Edits to an antibody Fv against a MerR-type helix-turn-helix protein

Target, an HTH merR-type domain-containing protein from Candidatus Roizmanbacteria (possibly one domain of it): MSDKPKNQPSVSLDNLPDLMTIKEVSHLLRVSPLTIKRWGKKGKLPAIRINSRGDRRYKKEVILRLLGEEKKEE

Starting Fv: VH: QVQLVQSGSELKKPGASVKVSCKASGYTFKNYEMHWVRQAPGQGLEWMGWIFVENGKTTYADDFKGRFVFSLDTSVSTAYLQISSLKAEDTAVYYCARENERIGTVAYWGQGTLVTVSS VL: DIVMTQSPLSLPVTPGEPASISCKSSQSLYDDDADENLLAWYLQKPGQSPQLLIYWASNRASGVPDRFSGSGSGTDFTLKISRVEAEDVGVYYCKQFQDLQAFGQGTKLEIK

Modelled complex:
Amino acid sequence: MSDKPKNQPSVSLDNLPDLMTIKEVSHLLRVSPLTIKRWGKKGKLPAIRINSRGDRRYKKEVILRLLGEEKKEE
Amino acid sequence: QVQLVQSGSELKKPGASVKVSCKASGYTFKNYEMHWVRQAPGQGLEWMGWIFVENGKTTYADDFKGRFVFSLDTSVSTAYLQISSLKAEDTAVYYCARENERIGTVAYWGQGTLVTVSS
Amino acid sequence: DIVMTQSPLSLPVTPGEPASISCKSSQSLYDDDADENLLAWYLQKPGQSPQLLIYWASNRASGVPDRFSGSGSGTDFTLKISRVEAEDVGVYYCKQFQDLQAFGQGTKLEIK
């Protein structure tokens, strides 16, 4: 029974991997994976496809840029 | 707070054109999409499609490919729906809407714009 | 294109009674990346814009009373109101929000 309230991600931006999964991006930016996929389609957040299944990875530098923009909105 | 404020009602004749505006505030306009939804009098909601603001890419539902055009003026944070060659059956309330980014479905709605097309 | 079918289309209810609305999709609404069913419920009260009630089939939107609940998965979904109140009058829509999106036809809830 692990019911820790919304305390999932690592706390340091310096601990982020160079290539992040869609779930890691979703938690960091607090947006749905659907939004992230739609951002990929429009070129806002390009994904790197890493296998035959087409699994998505995201460059940390692009994520950090979006995080700065999200803070200004919020 | 996110707000979507639409232009006022329109009365048009068949064959004319109309341009409905949706002015956005409370967020960075270019970072989001805008949906359009139609509701004919006494009828249900119909998803018309969306426009991605940053690059202007559009997606239209099949029934709305043709006379319906989404556009933007990012300098005034405004999305537009233009309907050309108006028909009586275009009489409807037209809504703009934006997704909640945590959820992935529309959650913020304009107040709607009634377009009446009558001869 | 995913077709959304609601039933019933008209739902007269006595205040205090439960109500149940069905929504069926022509294809599964489960999304692997979200690990959620991409189904929402909206209420449009008379003279108002639609408002989000339920997202991901079963999550209540902020401010929505707990008498509203959603359930289901895949292609079969249900919205329940445990005790209908006068303010619940309006038209209820299910909506799938995968790539192309679509509403159900709507269910008009009326006080009898």
């Amino acid at each position: 029974m692990s019911d820790k309230p919304k305390n999932q991600p690592s706390v340091s931006l310096d601990n982020l991997p160079d290539l992040m999964t869609i779930k890691e991006v979703s938690h960091l930016l607090r947006v749905s994976p659907l939004t992230i996929k739609r951002w990929g389609k429009k070129g806002k957040l390009p994904a790197i496809r890493i296998n035959s299944r087409g699994d998505r990875r995201y460059k940390k530098e692009v994520i950090l840029r979006l995080l700065g923009e999200e803070k200004k909105e919020e | 707070q996110v707000q979507l404020v639409q232009s006022g009602s329109e009365l048009k004749k068949p064959g004319a054109s109309v341009k409905v505006s949706c002015k956005a505030s409370g967020y960075t306009f270019k970072n989001y999409e805008m949906h359009w939804v139609r509701q004919a009098p006494g009828q249900g909601l119909e998803w018309m499609g969306w426009i991605f603001v940053e690059n202007g890419k559009t997606t239209y539902a099949d029934d709305f490919k043709g006379r319906f055009v989404f556009s933007l003026d990012t300098s005034v944070s405004t999305a537009y729906l233009q309907i050309s060659s108006l028909k009586a059956e275009d009489t409807a309330v037209y809504y703009c809407a934006r997704e909640n980014e945590r959820i992935g479905t529309v959650a913020y709605w304009g107040q709607g714009t009634l377009v009446t097309v009558s001869s | 294109d995913i077709v959304m079918t609601q039933s019933p289309l008209s739902l007269p209810v006595t205040p205090g009674e439960p109500a149940s609305i069905s929504c069926k999709s022509s294809q599964s609404l489960y999304d692997d990346d979200a690990d959620e069913n991409l189904l929402a419920w909206y209420l449009q009260k008379p003279g108002q814009s639609p408002q989000l009630l339920i997202y991901w089939a079963s999550n209540r939107a902020s401010g929505v009373p707990d008498r509203f609940s959603g359930s289901g998965s895949g292609t079969d979904f249900t919205l329940k109101i445990s005790r209908v109140e006068a303010e619940d009058v309006g038209v209820y829509y299910c909506k799938q929000f995968q790539d192309l999106q679509a509403f159900g036809q709507g269910t008009k809830l009326e006080i009898k």

The site centers on a helical stretch where nonpolar P33, L34 and W39 lie among basic K37, R38, K41 and K42. It extends to loop residues R30 to S32 and K44, strand residue R56, and helical I22, E69 and E73. Target residues carry no prefix, while H: and L: mark the binder's heavy and light chains, each numbered sequentially. Every structure and outcome here is computed, not measured.

Mutant 1 combines H:E54Y and H:E101L. In CDR-H2, H:E54 only grazes K42 and K44; in CDR-H3, H:E101 rests on V31 and hydrogen-bonds through its backbone to S32 and T35. The pair is computed to be favorable and becomes the parent. H:Y54 packs against K44, while H:L101 keeps the backbone bonds and contacts V31, T35 and W39. Added nonpolar contact at either position probably helps.

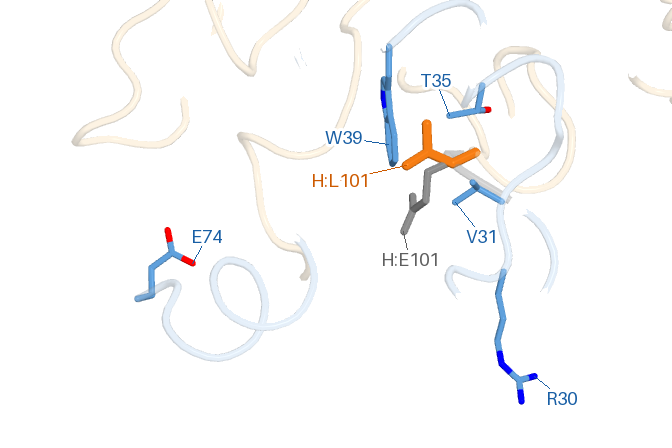
H:E101L beside R30, V31, T35, W39 and E74, with the old side chain gray, the new one orange and target residues blue. In every panel, a dashed line is a polar contact in that particular model; the text counts only contacts that most of the models share.

Mutant 2 carries H:T28Y and H:G104W. H:T28 of CDR-H1 touches E73, and H:G104 of CDR-H3 makes a backbone hydrogen bond to R38. The result is computed to be strongly unfavorable. H:Y28 reaches K72 and E73, and H:W104 lies against S32, L34, T35 and R38, but the backbone bond disappears, as does H:W50's contact with R38. The indole may crowd a spot that suits glycine.

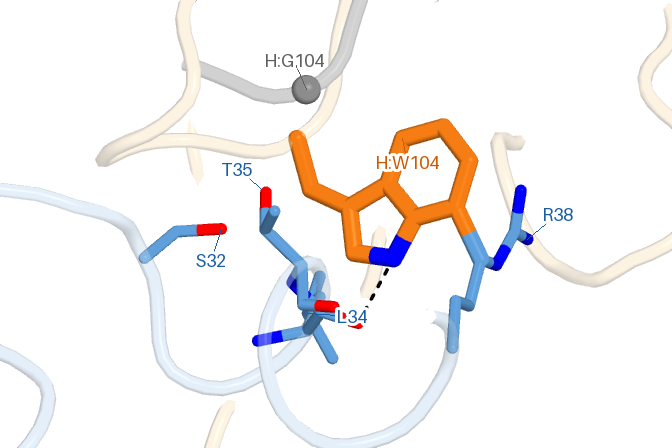
H:G104W with S32, L34, T35 and R38.

Mutant 3 makes H:N31E and H:L101I. H:N31 of CDR-H1 hydrogen-bonds to K44, and H:L101 covers V31, T35 and W39. These edits are computed to be unfavorable. H:E31 loses the bond and sits near the like-charged E70, H:I101 misses W39, and H:T28 leaves E73. Charge repulsion or the poorer reach of a β-branched side chain could be responsible.

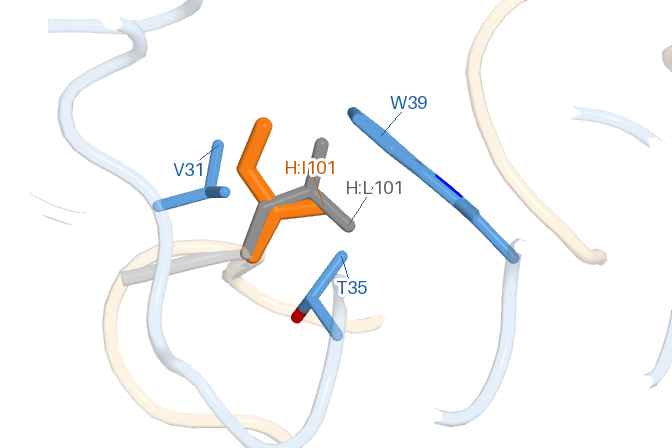
H:L101I with V31, T35 and W39.

Mutant 4 pairs H:Y54L with L:D33V. H:Y54 lies against K44, and L:D33 of CDR-L1 forms salt bridges with K37 and R56. Computed to be favorable, this mutant is the new parent. H:L54 retains the K44 contact, and L:V33 gives up both bridges to pack against P33 and K37. Elsewhere, H:E33 meets K42, H:K57 bonds to the K41 backbone, L:D99 replaces H:E99 in bridging R38, and H:W50 and H:F52 leave R38 and W39, respectively. Nonpolar packing at P33 may outweigh exposed ion pairs, although neither edit is tested alone.

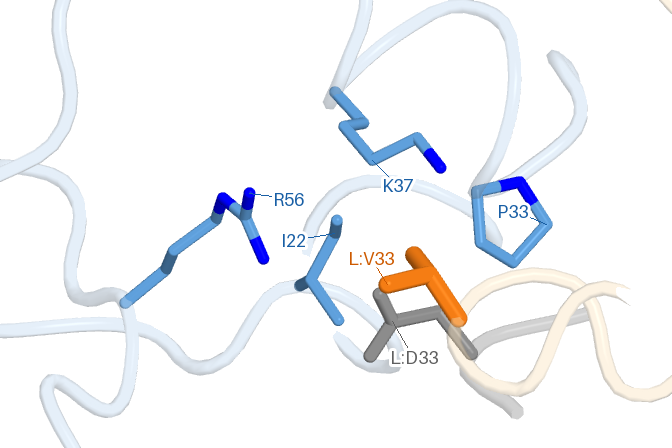
L:D33V with I22, P33, K37 and R56.

Mutant 5 introduces L:V33A and L:Y55P. L:V33 sits on P33 and K37, whereas framework residue L:Y55 has no stable target contact. The outcome is computed to be unfavorable. L:A33 only brushes the target, and L:D99 loses its bridge to R38, though L:Q98 gains a backbone bond there. Alanine is probably too short, and proline, also out of contact, may strain the framework.

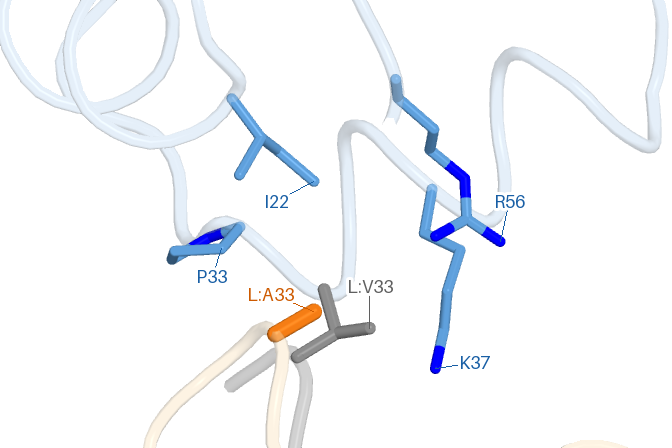
L:V33A with I22, P33, K37 and R56.

Mutant 6 changes the same residues, one on P33 and K37 and one off the interface, through L:V33N and L:Y55F. This combination is computed to be markedly unfavorable. L:N33 touches K37 and hydrogen-bonds to R56 but leaves P33, and H:K57 loses its bond to K41. With L:F55 making no steady contact, the likelier cause is that a polar bond poorly replaces packing on the proline ring.

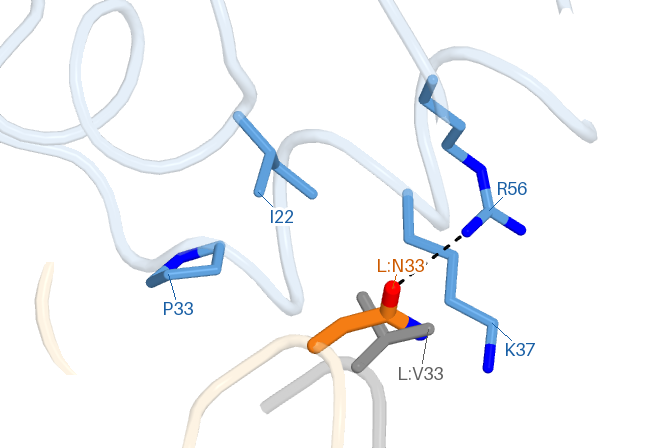
L:V33N with I22, P33, K37 and R56.

Mutant 7 joins H:T28H to L:D99Q. H:T28 contacts E73, and L:D99 of CDR-L3 bridges both R38 and K41. Together the edits are computed to be unfavorable. H:H28 still touches E73, but L:Q99 holds no lasting contact. Removing a charge that pairs with two basic residues probably explains the decline.

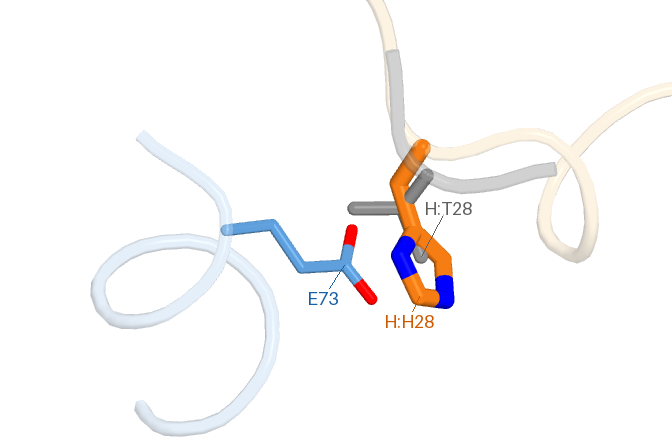
H:T28H with E73.

Mutant 8 contains L:V33Y and L:F97T. L:V33 packs against P33 and K37; L:F97 of CDR-L3 covers L34 and bonds through its backbone to R38. The change is computed to be strongly unfavorable. The binder shifts, with L:Y33 on I22 and K37 and L:T97 hardly reaching the target. H:E99 regains R38, while L:D99 loses K41. Uncovering L34, adding bulk near P33, or both may unseat the light chain.

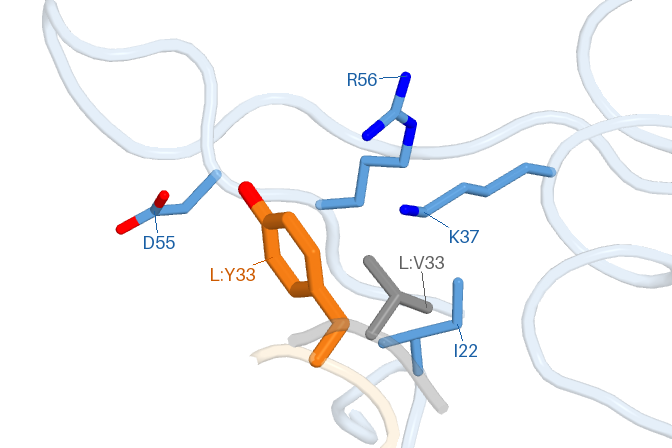
L:V33Y with I22, K37, D55 and R56, the old binder laid onto the new pose.

Mutant 9 has H:N55E and H:I103M. H:N55 of CDR-H2 hydrogen-bonds to the K42 backbone, and H:I103 of CDR-H3 skims S32 and L34. The pair is computed to be unfavorable. Neither new residue engages the target appreciably, and the H:R102 packing on R30 and the L:D99 bridge to R38 are lost. Glutamate, unlike asparagine, cannot donate a hydrogen bond to a backbone carbonyl, which may matter here.

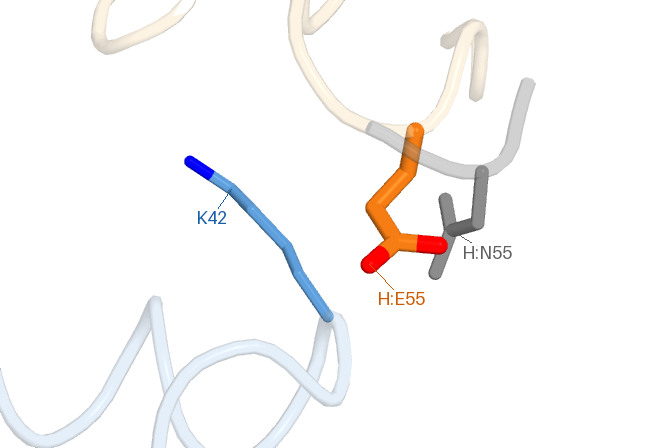
H:N55E with K42.

Mutant 10 restores two starting residues through H:L101E and L:V33D. The leucine covers V31, T35 and W39, and the valine P33 and K37. The reversion is computed to be heavily unfavorable. H:E101 bonds to W39 and bridges K44 but leaves V31 and S32; L:D33 bridges K37 and R56 but leaves P33. H:E99 gains bridges to R38 and K42, while H:L54 and H:T28 lose their contacts. Even on this basic surface, extra ion pairs apparently fail to offset lost packing.

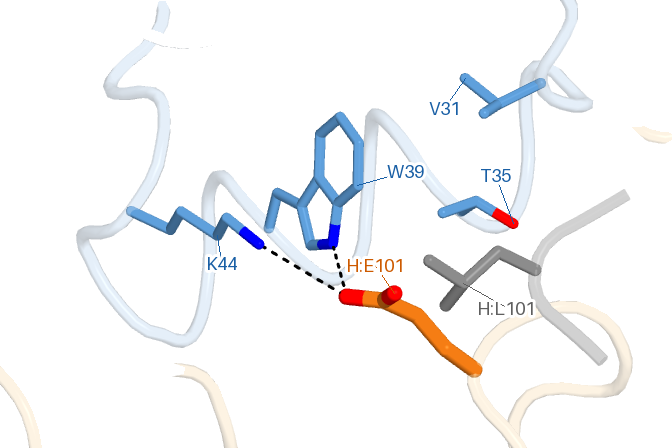
H:L101E with V31, T35, W39 and K44.

Mutant 11 combines H:V53A in CDR-H2 with H:T105D in CDR-H3. Neither original residue has a steady target contact. The mutant is computed to be favorable and takes over as parent. The new residues also stay out of contact, but H:E99 gains a bridge to K42 and L:Q98 a backbone bond to R38. Direct contacts do not explain the gain; altered loop shape or added negative charge might.

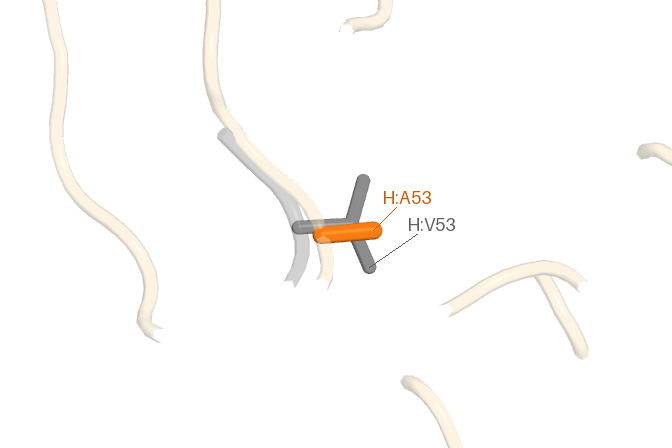
H:V53A, with no target residue close enough to draw.

Mutant 12 carries H:F52T and L:D31Y. H:F52 of CDR-H2 lies across K42 and K44, and L:D31 of CDR-L1 bridges K37. The edits are computed to be severely unfavorable. No reliable pose emerges, so new contacts cannot be assigned. Removing an aromatic contact and an ion pair together plausibly weakens both sides of the interface.

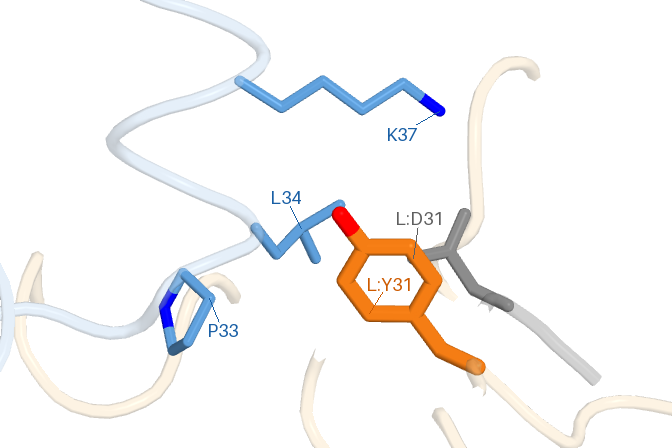
L:D31Y with P33, L34 and K37.

Mutant 13 makes H:N31S and H:L101F. H:N31 now hydrogen-bonds to both K44 and E73, and H:L101 packs against V31, T35 and W39. The result is computed to be unfavorable. H:F101 reproduces the leucine's contacts, whereas H:S31 scarcely reaches either partner. The lost hydrogen bonds are the likelier cause, though a poorer fit of the ring remains possible.

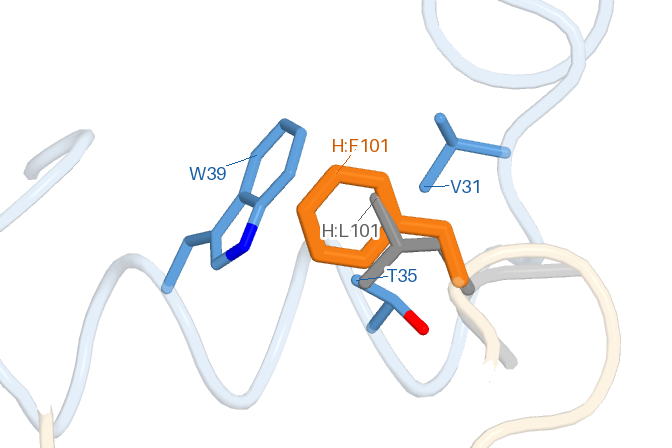
H:L101F with V31, T35 and W39.

Mutant 14 pairs H:F52Y with L:V33E. H:F52 contacts K42 and K44, and L:V33 contacts P33 and K37. This pair is computed to be unfavorable. H:Y52 keeps both lysines, while L:E33 trades packing for salt bridges to K37 and R56. As with aspartate and asparagine, reaching R56 seems not to compensate for leaving P33.

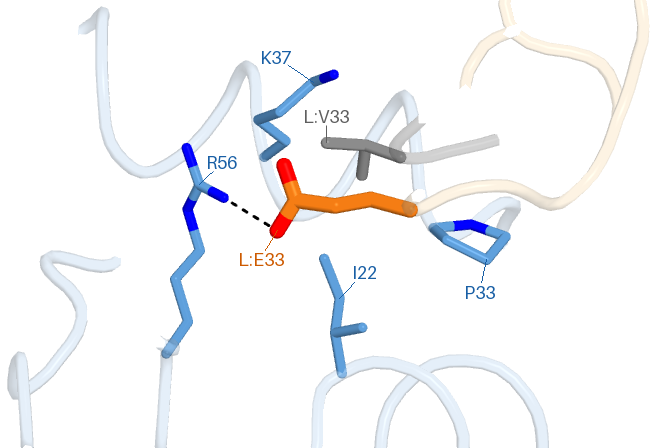
L:V33E with I22, P33, K37 and R56.

Mutant 15 introduces H:E33L and L:Q101T. H:E33 of CDR-H1 packs against and bridges K42, and L:Q101 of CDR-L3 grazes R38. The outcome is computed to be strongly unfavorable. H:L33 makes only marginal contact and L:T101 none that persists. H:W50 returns to R38, but H:E99 loses K42, L:Q98 loses R38, and L:V33 slips from P33 to I22. Stripping K42 of both acidic partners is the probable cause.

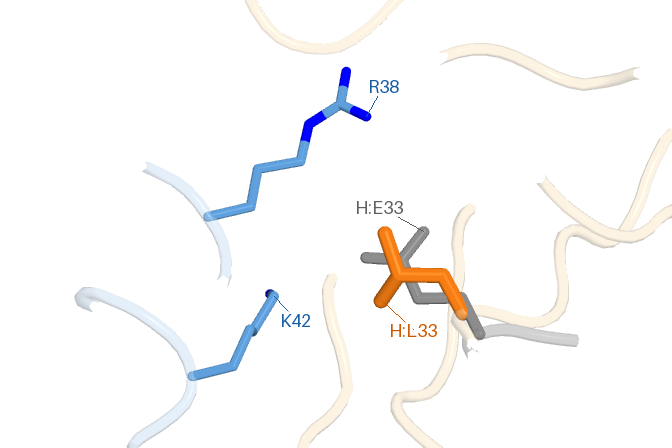
H:E33L with R38 and K42.

The best design is mutant 11, which differs from the start by H:V53A, H:E54L, H:E101L, H:T105D and L:D33V. It is computed to be far more favorable than the starting Fv, with a confidently predicted interface.

Final Fv: VH: QVQLVQSGSELKKPGASVKVSCKASGYTFKNYEMHWVRQAPGQGLEWMGWIFALNGKTTYADDFKGRFVFSLDTSVSTAYLQISSLKAEDTAVYYCARENLRIGDVAYWGQGTLVTVSS VL: DIVMTQSPLSLPVTPGEPASISCKSSQSLYDDVADENLLAWYLQKPGQSPQLLIYWASNRASGVPDRFSGSGSGTDFTLKISRVEAEDVGVYYCKQFQDLQAFGQGTKLEIK

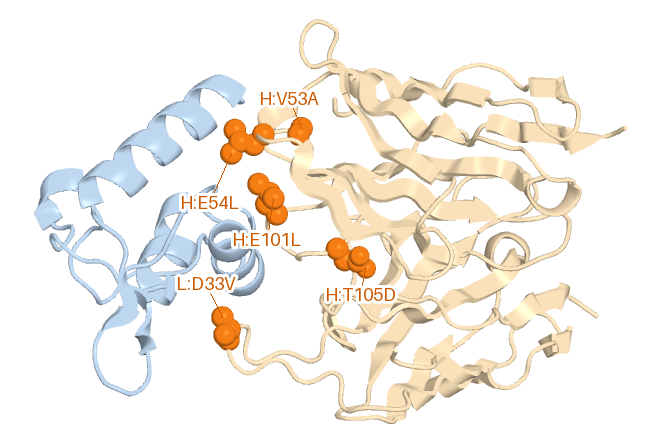
The final complex, target pale blue and binder pale orange, with side chains that differ from the start as orange spheres.

Because every mutant carries two edits, preferences at single positions are inferences. The predictions favor nonpolar side chains on the target's nonpolar patches: leucine at H:101 against V31, T35 and W39, valine at L:33 against P33, and phenylalanine at L:97 against L34. H:F52 and H:L54 supply similar packing along K42 and K44. Acids are favored at H:33 and H:99 for K42, L:31 for K37, and L:99 for R38 and K41. Asparagine suits H:31 and H:55, where it makes hydrogen bonds, and glycine suits H:104, whose backbone holds R38. The predictions disfavor tryptophan at H:104, very small, polar or bulky residues at L:33, removal of the established acids, and acids that win salt bridges at the expense of nonpolar packing.